Student: The target is a NUDIX domain-containing protein from Enterococcus cecorum, possibly just one domain of it, and the binder is a nanobody.

Target sequence: MKISEHFGVYCVCIRNNKLLCVKKHGGPYNGRYDLPGGSRKNGESLLDTLYREMSEETSYQVSQIYDSALYDSFVKINEDEFNHHIFGLYKV

Starting nanobody: DVQLQASGGGSVQAGGSLRLSCVASQNVDDFVLIGWYRQVPGSQRERVALIIRDRLSYAGSVEGRFTISRDNAKNSIYLQMNNLKPEDSAVYYCRAWLTNDYWGQGTQVTVSS

Backbone model:
Amino acid sequence: MKISEHFGVYCVCIRNNKLLCVKKHGGPYNGRYDLPGGSRKNGESLLDTLYREMSEETSYQVSQIYDSALYDSFVKINEDEFNHHIFGLYKV
Amino acid sequence: DVQLQASGGGSVQAGGSLRLSCVASQNVDDFVLIGWYRQVPGSQRERVALIIRDRLSYAGSVEGRFTISRDNAKNSIYLQMNNLKPEDSAVYYCRAWLTNDYWGQGTQVTVSS
């Protein structure tokens, strides 16, 4: 059994009872509206990823993090292979 | 205000299946997080299965046995529970979160050995 891993970092920003979303470009969610964020790059801390993705995808800067949580799931690719999807949400 | 109505619980023998439903008073796509938690008396509610936008998250103890899904046209989310075990016995609560937490009233699942 082979397991590959993917780690994403995403931002939950709620203003006036509305969720901030961005239109994604490239990747599996191209053209869809989703949470700001994306994959961690080698050498980045989780906060490095969060700040980079927010800067790249929005006009907002993260001033405070109120909460965070980690989630994961194993996604079957075939009989002998799974992808371990790990993602963090940061409430800002 | 958002209201959630949970149903589909019941008693079943080990190895059996149940499907839980939760109907929301508004479109389930409005929330950051929707899904199912469960609680046994004397314990904290624990995550079972969540939809976070388009991302899925399952507790390890239910991975491969439970499937969460949604139907936006019916304002509903579902939990298909297969190969049930006695340790799955609990009250199952649906949750929706955006600004506030909204919880369903709970539906009891009891699995006999």
């Amino acid at each position: 059994m082979k397991i590959s891993e993917h780690f994403g970092v995403y931002c939950v920003c709620i203003r006036n009872n509305k969720l901030l979303c961005v239109k994604k470009h490239g990747g599996p969610y191209n053209g869809r509206y989703d949470l700001p964020g994306g994959s961690r790059k080698n050498g980045e801390s989780l906060l490095d990823t969060l700040y980079r993705e927010m800067s790249e995808e929005t006009s907002y800067q993260v001033s405070q993090i109120y909460d965070s949580a980690l989630y994961d799931s194993f996604v079957k690719i075939n009989e002998d292979e799974f992808n371990h999807h790990i993602f963090g949400l940061y409430k800002v | 205000d958002v209201q959630l109505q949970a149903s589909g619980g019941g008693s079943v023998q080990a190895g059996g299946s149940l499907r839980l439903s939760c109907v929301a008073s508004q479109n389930v796509d409005d929330f950051v997080l929707i899904g199912w938690y469960r609680q046994v008396p004397g314990s904290q509610r624990e995550r079972v299965a969540l939809i976070i936008r388009d991302r899925l998250s399952y507790a390890g103890s239910v991975e491969g046995r439970f499937t969460i899904s949604r139907d936006n046209a019916k304002n509903s989310i579902y939990l298909q529970m297969n190969n049930l075990k006695p340790e799955d016995s609990a009250v199952y609560y649906c949750r929706a979160w955006l600004t506030n937490d909204y919880w369903g009233q709970g539906t009891q699942v009891t699995v006999s050995s």

What is the site like?

Tutor: It is a patch of strands and loops, mixing hydrophobic side chains with charged ones. All three of the nanobody's binding loops (CDRs) reach it, as does some framework. Numbering runs sequentially along each chain, with no antibody scheme. Every structure here is computed, and each outcome is a prediction drawn from those structures rather than a measurement.

Student: Each variant is compared with the best design so far, the incumbent. What does changing the binder's leucine 98 to tyrosine do?

Tutor: Predicted binding is unchanged, so the starting design stays. Leu98, in CDR3, rests against target Ile14. The variant cannot be placed reliably, which leaves the tyrosine's contacts uncertain.

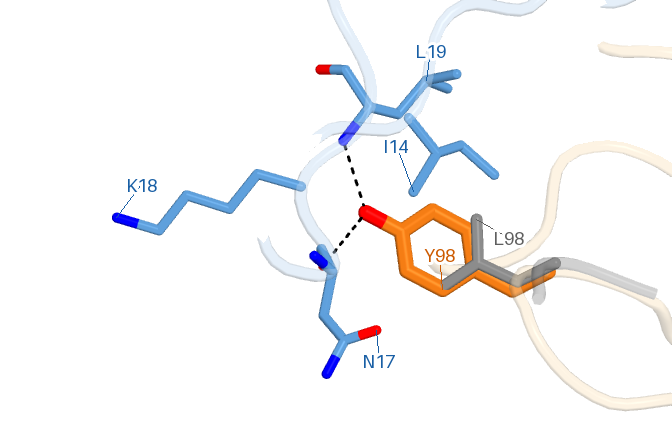
Leucine 98 to tyrosine near target Ile14, Asn17 and Leu19, with the old side chain gray, the new one orange and target residues blue. These views use one predicted model apiece and draw its polar contacts as dashes; a bond that most other predictions lack is treated as absent in the text.

Student: And tyrosine 58 to arginine, in CDR2?

Tutor: It is predicted to be tolerated, but is not kept. Both residues only graze target Asp72 and Ser73, so there is probably little to gain or lose.

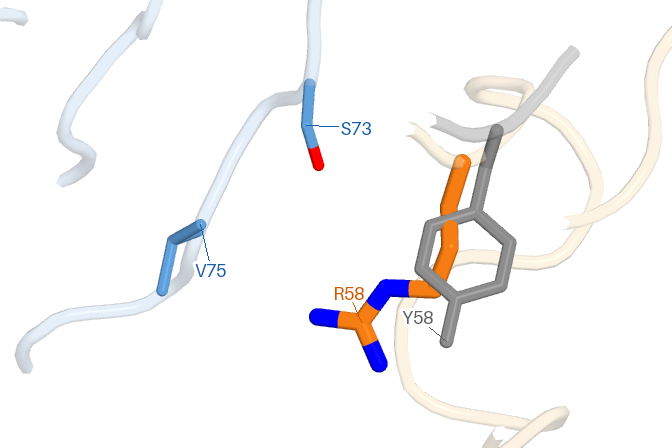
Tyrosine 58 to arginine, with target Ser73 and Val75.

Student: What about leucine 33 to glutamate with tryptophan 97 to aspartate?

Tutor: This variant outperforms the start in silico and becomes the incumbent. In CDR1, Leu33 hardly reaches target Tyr71, whereas Glu33 hydrogen-bonds to it. In CDR3, Asp97 trades tryptophan's packing on target Val12 and Lys91 for a salt bridge to that lysine. Both acids find polar partners, and either could account for the gain.

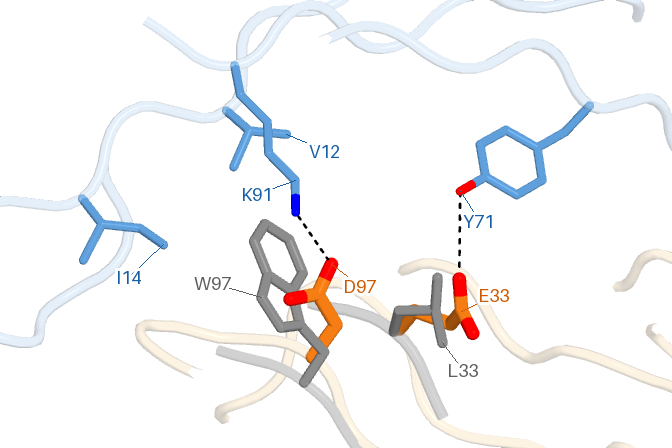
Leucine 33 to glutamate and tryptophan 97 to aspartate, with target Val12, Tyr71 and Lys91.

Student: Valine 32 to threonine, aspartate 54 to glutamate and leucine 56 to glutamine?

Tutor: The variant ranks level, and the incumbent stays. Thr32 keeps valine's contact with target Val12 but loses Leu19. Glu54 preserves the salt bridge to target Arg32 and also reaches Asp34, while Gln56 lacks leucine's backbone hydrogen bond to target Ser73. Gains and losses may cancel.

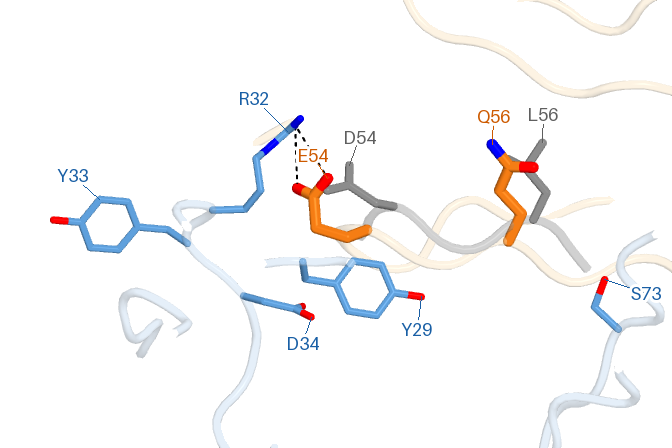
Aspartate 54 to glutamate and leucine 56 to glutamine, with target Tyr29, Arg32, Asp34 and Ser73.

Student: How about aspartate 54 to threonine, aspartate 97 to tryptophan and leucine 98 to tyrosine?

Tutor: Predicted binding is improved, and all three carry forward. Thr54 gives up the salt bridge to target Arg32 and hydrogen-bonds to Asp34, an acid that should suit a hydroxyl better than another carboxylate. Trp97 swaps its predecessor's salt bridge for packing on target Val12 and Lys91. Tyr98 extends beyond target Ile14 to Asn17 and Leu19, hydrogen-bonding to their backbones. This variant alone cannot divide the credit.

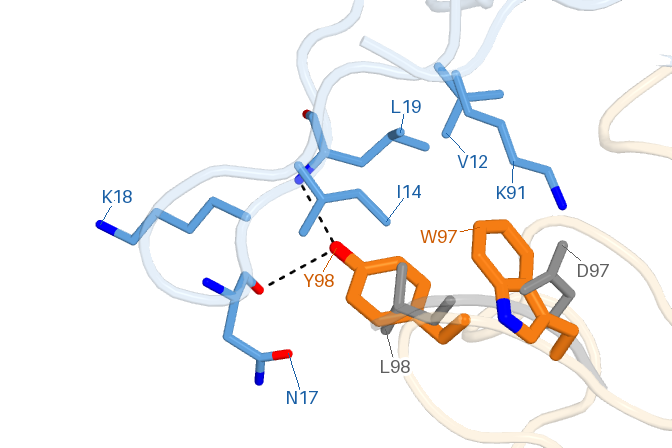
Aspartate 97 to tryptophan and leucine 98 to tyrosine, with target Val12, Ile14, Asn17, Leu19 and Lys91.

Student: Serine 57 to lysine with tyrosine 98 to tryptophan?

Tutor: The pair is predicted to be severely damaging. In the incumbent, Ser57 lies against target Tyr71 and hydrogen-bonds to the Asp72 backbone. Lysine is much longer, and tryptophan lacks the hydroxyl of Tyr98. Either might disturb the fit, but no dependable pose emerges to show how.

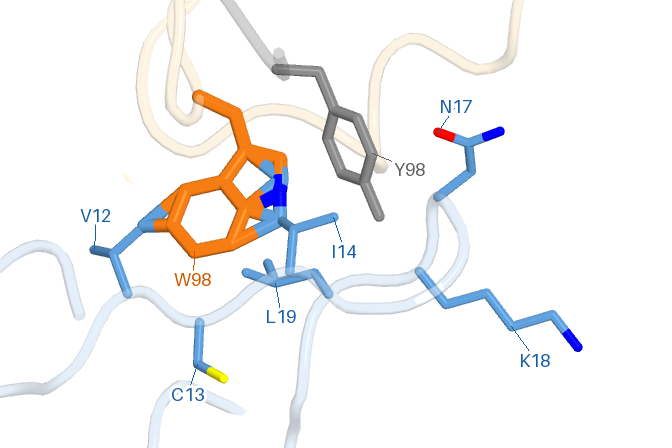
Tyrosine 98 to tryptophan, with target Ile14, Asn17 and Leu19.

Student: What happens with leucine 50 to tyrosine alone?

Tutor: It ranks far lower. Both side chains pack against target Tyr71, but the binder's Thr54 loses its hydrogen bond and packing with target Asp34. The larger ring may push CDR2 out of position.

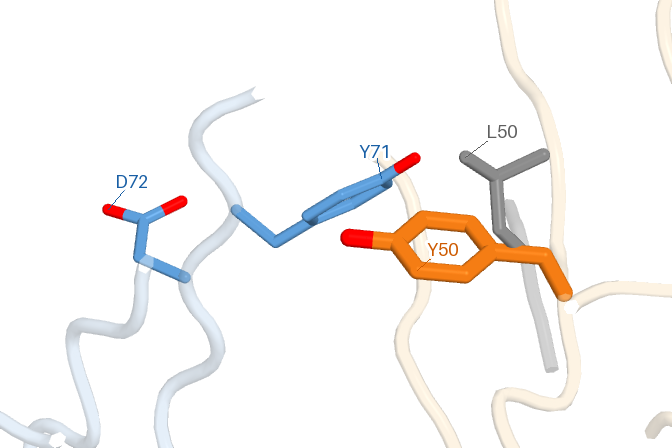
Leucine 50 to tyrosine, with target Tyr71 and Asp72.

Student: Glutamate 33 to phenylalanine, threonine 54 to valine and tyrosine 58 to arginine?

Tutor: Predicted binding is greatly reduced. Glu33 only brushes target Tyr71 in this incumbent, and Phe33 finds no stable partner. Valine resembles threonine without the hydroxyl, and it keeps target Tyr29 but loses Asp34. Arg58 hydrogen-bonds to the backbone of target Phe74 instead of Asp72. The binder's Arg70 also nears target Arg32, a possible repulsion. No single change can be blamed.

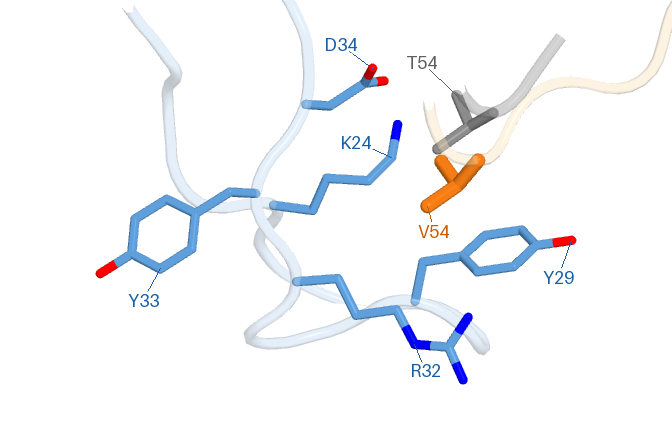
Threonine 54 to valine, with target Tyr29, Arg32 and Asp34.

Student: Valine 32 to glutamine, leucine 50 to phenylalanine and serine 57 to arginine?

Tutor: This variant badly underperforms in silico, and its placement is uncertain. Val32 normally meets hydrophobic target Val12 and Leu19, while Leu50 and Ser57 touch Tyr71. All three replacements are larger, so crowding is a plausible cause.

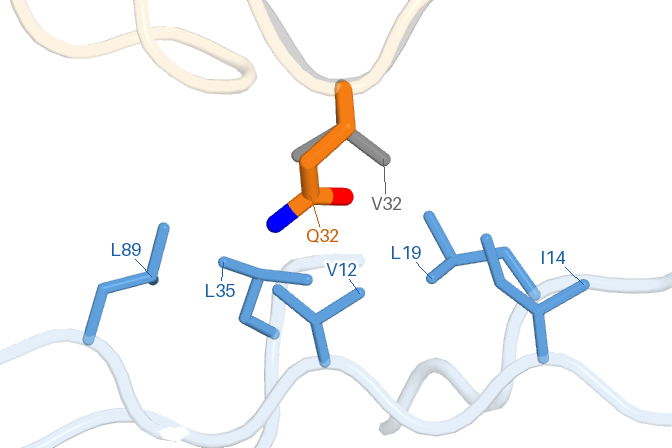
Valine 32 to glutamine, overlaid on the earlier design's pose, with target Val12, Leu19 and Leu35.

Student: And valine 32 to leucine, leucine 56 to alanine and tryptophan 97 to methionine?

Tutor: They rank much lower, again without a trustworthy pose. Val32 and Trp97 both cover target Val12 in the incumbent, and Leu56 makes the backbone bond to Ser73. The replacements are all nonpolar, which suggests that shape matters as well as hydrophobicity.

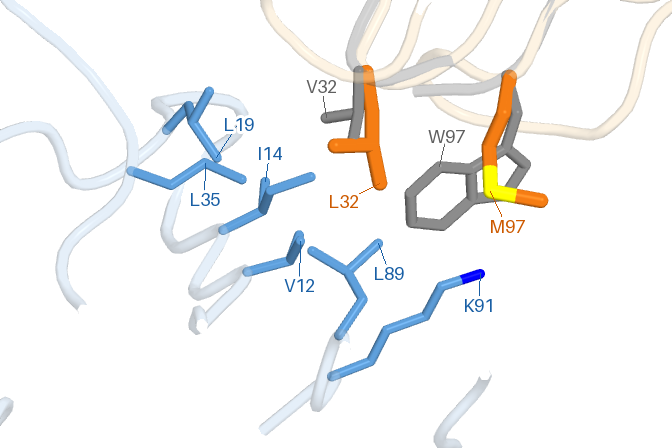
Valine 32 to leucine and tryptophan 97 to methionine, overlaid on the earlier design's pose, with target Val12, Leu19 and Lys91.

Student: What does serine 57 to proline do?

Tutor: Predicted binding is reduced. Pro57 loses serine's contacts with target Tyr71 and Asp72, merely skimming Ser73. The binder's Thr54 and Leu56 lose their hydrogen bonds too, and its Arg53 leaves target Leu35. Proline's rigid backbone probably distorts this stretch.

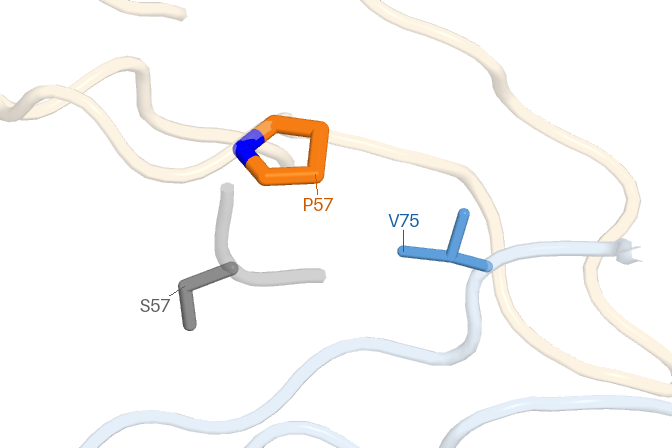
Serine 57 to proline, with the old binder overlaid on the new pose, near target Val75.

Student: Tyrosine 58 to asparagine?

Tutor: That is predicted to be advantageous, and it gives the new incumbent. Asn58 keeps the backbone-to-backbone hydrogen bond with target Asp72. The difference appears in the framework, where Glu63 leaves target Phe74 and Val62 settles against Met1, Phe74 and Phe82. Removing the ring may let this hydrophobic contact form.

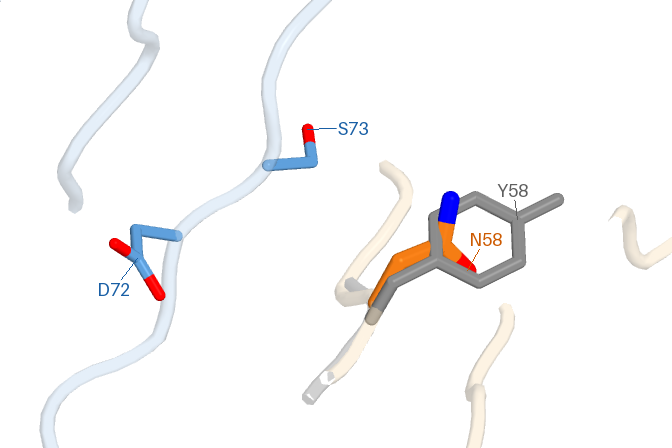
Tyrosine 58 to asparagine, with target Asp72 and Ser73.

Student: What if we change tyrosine 98 back to leucine?

Tutor: The variant ranks lower. Leucine retains target Ile14 but loses the packing and backbone hydrogen bonds at Asn17 and Leu19. This isolates a contribution from tyrosine. Since it gives no gain in the starting design, its value seems to depend on the rest of the binder.

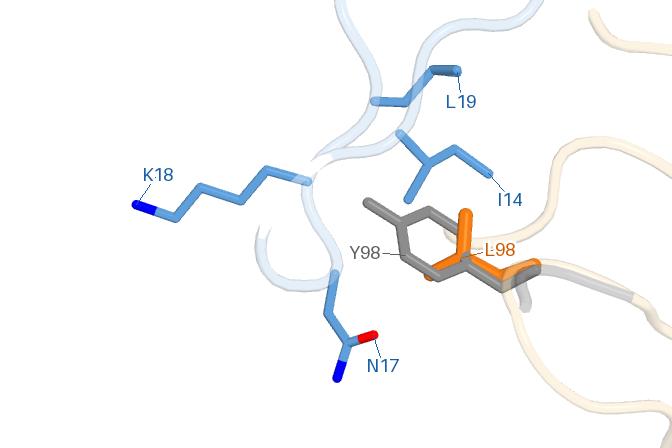
Tyrosine 98 to leucine, with target Ile14, Asn17 and Leu19.

Student: Threonine 54 to glutamate with tryptophan 97 to phenylalanine?

Tutor: Together they underperform in silico. Glu54 forms a salt bridge with target Arg32, but still lies against Asp34 without threonine's hydrogen bond. The smaller ring of Phe97 loses target Val12 and scarcely reaches Lys91. Either loss could outweigh the salt bridge.

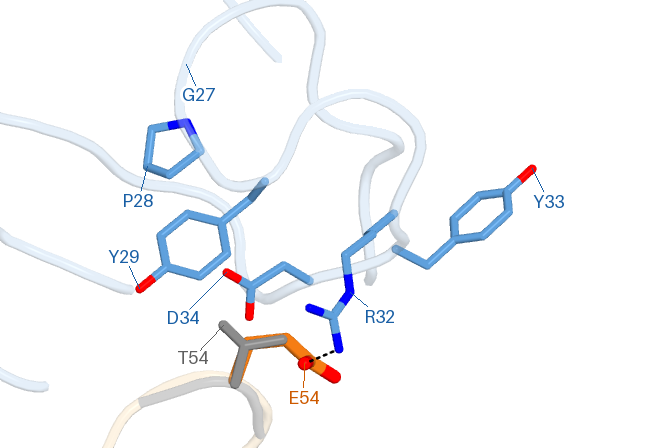
Threonine 54 to glutamate, with target Tyr29, Arg32 and Asp34.

Student: Arginine 53 to glutamine, serine 57 to isoleucine and tryptophan 97 to phenylalanine?

Tutor: Predicted binding is sharply reduced. Gln53 touches target Leu19 and Leu35 just as arginine does, so its contacts explain little. Ile57 keeps target Tyr71 and adds Phe87, but neighbouring Asn58 loses its backbone bond to Asp72. Phe97 again loses target Val12. Those losses are plausible causes, though neither is isolated.

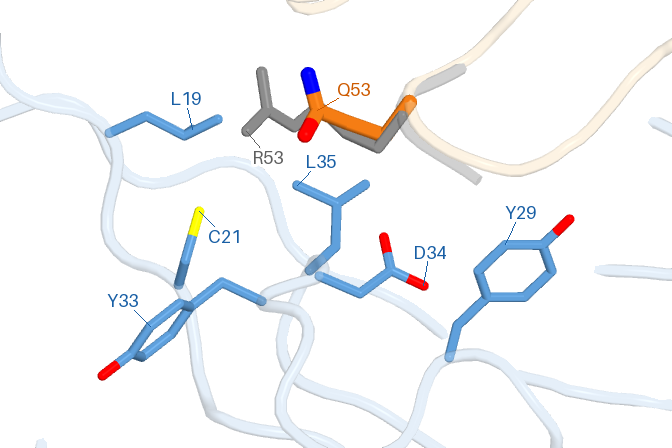
Arginine 53 to glutamine, with target Leu19, Asp34 and Leu35.

Student: And serine 57 to glycine?

Tutor: It is predicted to be tolerated, and the incumbent stays. Serine's packing against target Tyr71 dwindles to glancing contact with Tyr71 and Asp72. Since proline and every variant with a larger residue here rank lower, smallness and backbone freedom may matter more than that packing.

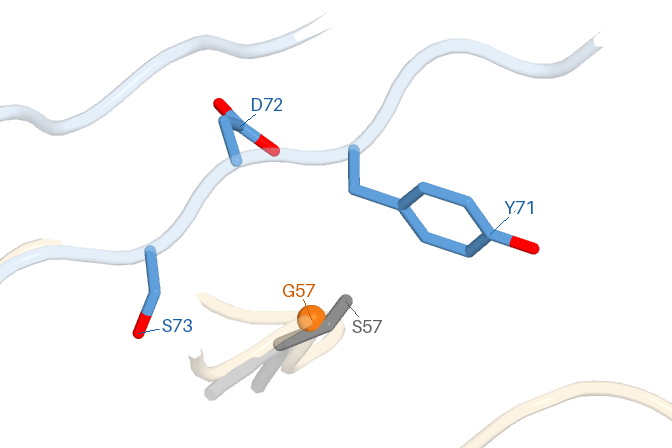
Serine 57 to glycine, with target Tyr71, Asp72 and Ser73.

Student: Which design comes out best overall?

Tutor: The one carrying Glu33, Thr54, Asn58 and Tyr98, with the original Trp97 restored. It ranks far higher than the start, and its interface is predicted with confidence.

Final nanobody: DVQLQASGGGSVQAGGSLRLSCVASQNVDDFVEIGWYRQVPGSQRERVALIIRTRLSNAGSVEGRFTISRDNAKNSIYLQMNNLKPEDSAVYYCRAWYTNDYWGQGTQVTVSS

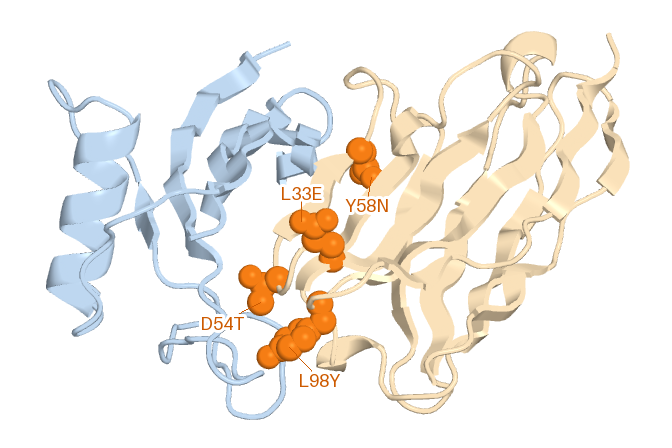
The final complex, with the target pale blue, the binder pale orange and side chains that differ from the start as orange spheres.

Student: So what does this target want from a binder?

Tutor: The predictions favor well-fitted hydrophobic contacts edged with hydrogen bonds. The binder's Val32 and Trp97 cover target Val12, and Tyr98 supplies a ring and hydroxyl for the Ile14, Asn17 and Leu19 patch. Glu33 ends up in a salt bridge with target Lys91. Target Tyr71 is met by the binder's Arg47, Leu50 and Ile52, and target Asp34 by the hydroxyl of Thr54 and the charge of Arg55. Binder residues 56 and 58 make backbone bonds to target Ser73 and Asp72, with a small residue at 57 between them. Asparagine is favored at 58, apparently letting Val62 reach target Phe74 and Phe82.

The clearest things to avoid are tyrosine at 50, proline at 57 and a return to leucine at 98. Larger residues at 32 or 57, valine at 54, and phenylalanine or methionine at 97 also look unfavorable, although that evidence comes only from combined changes.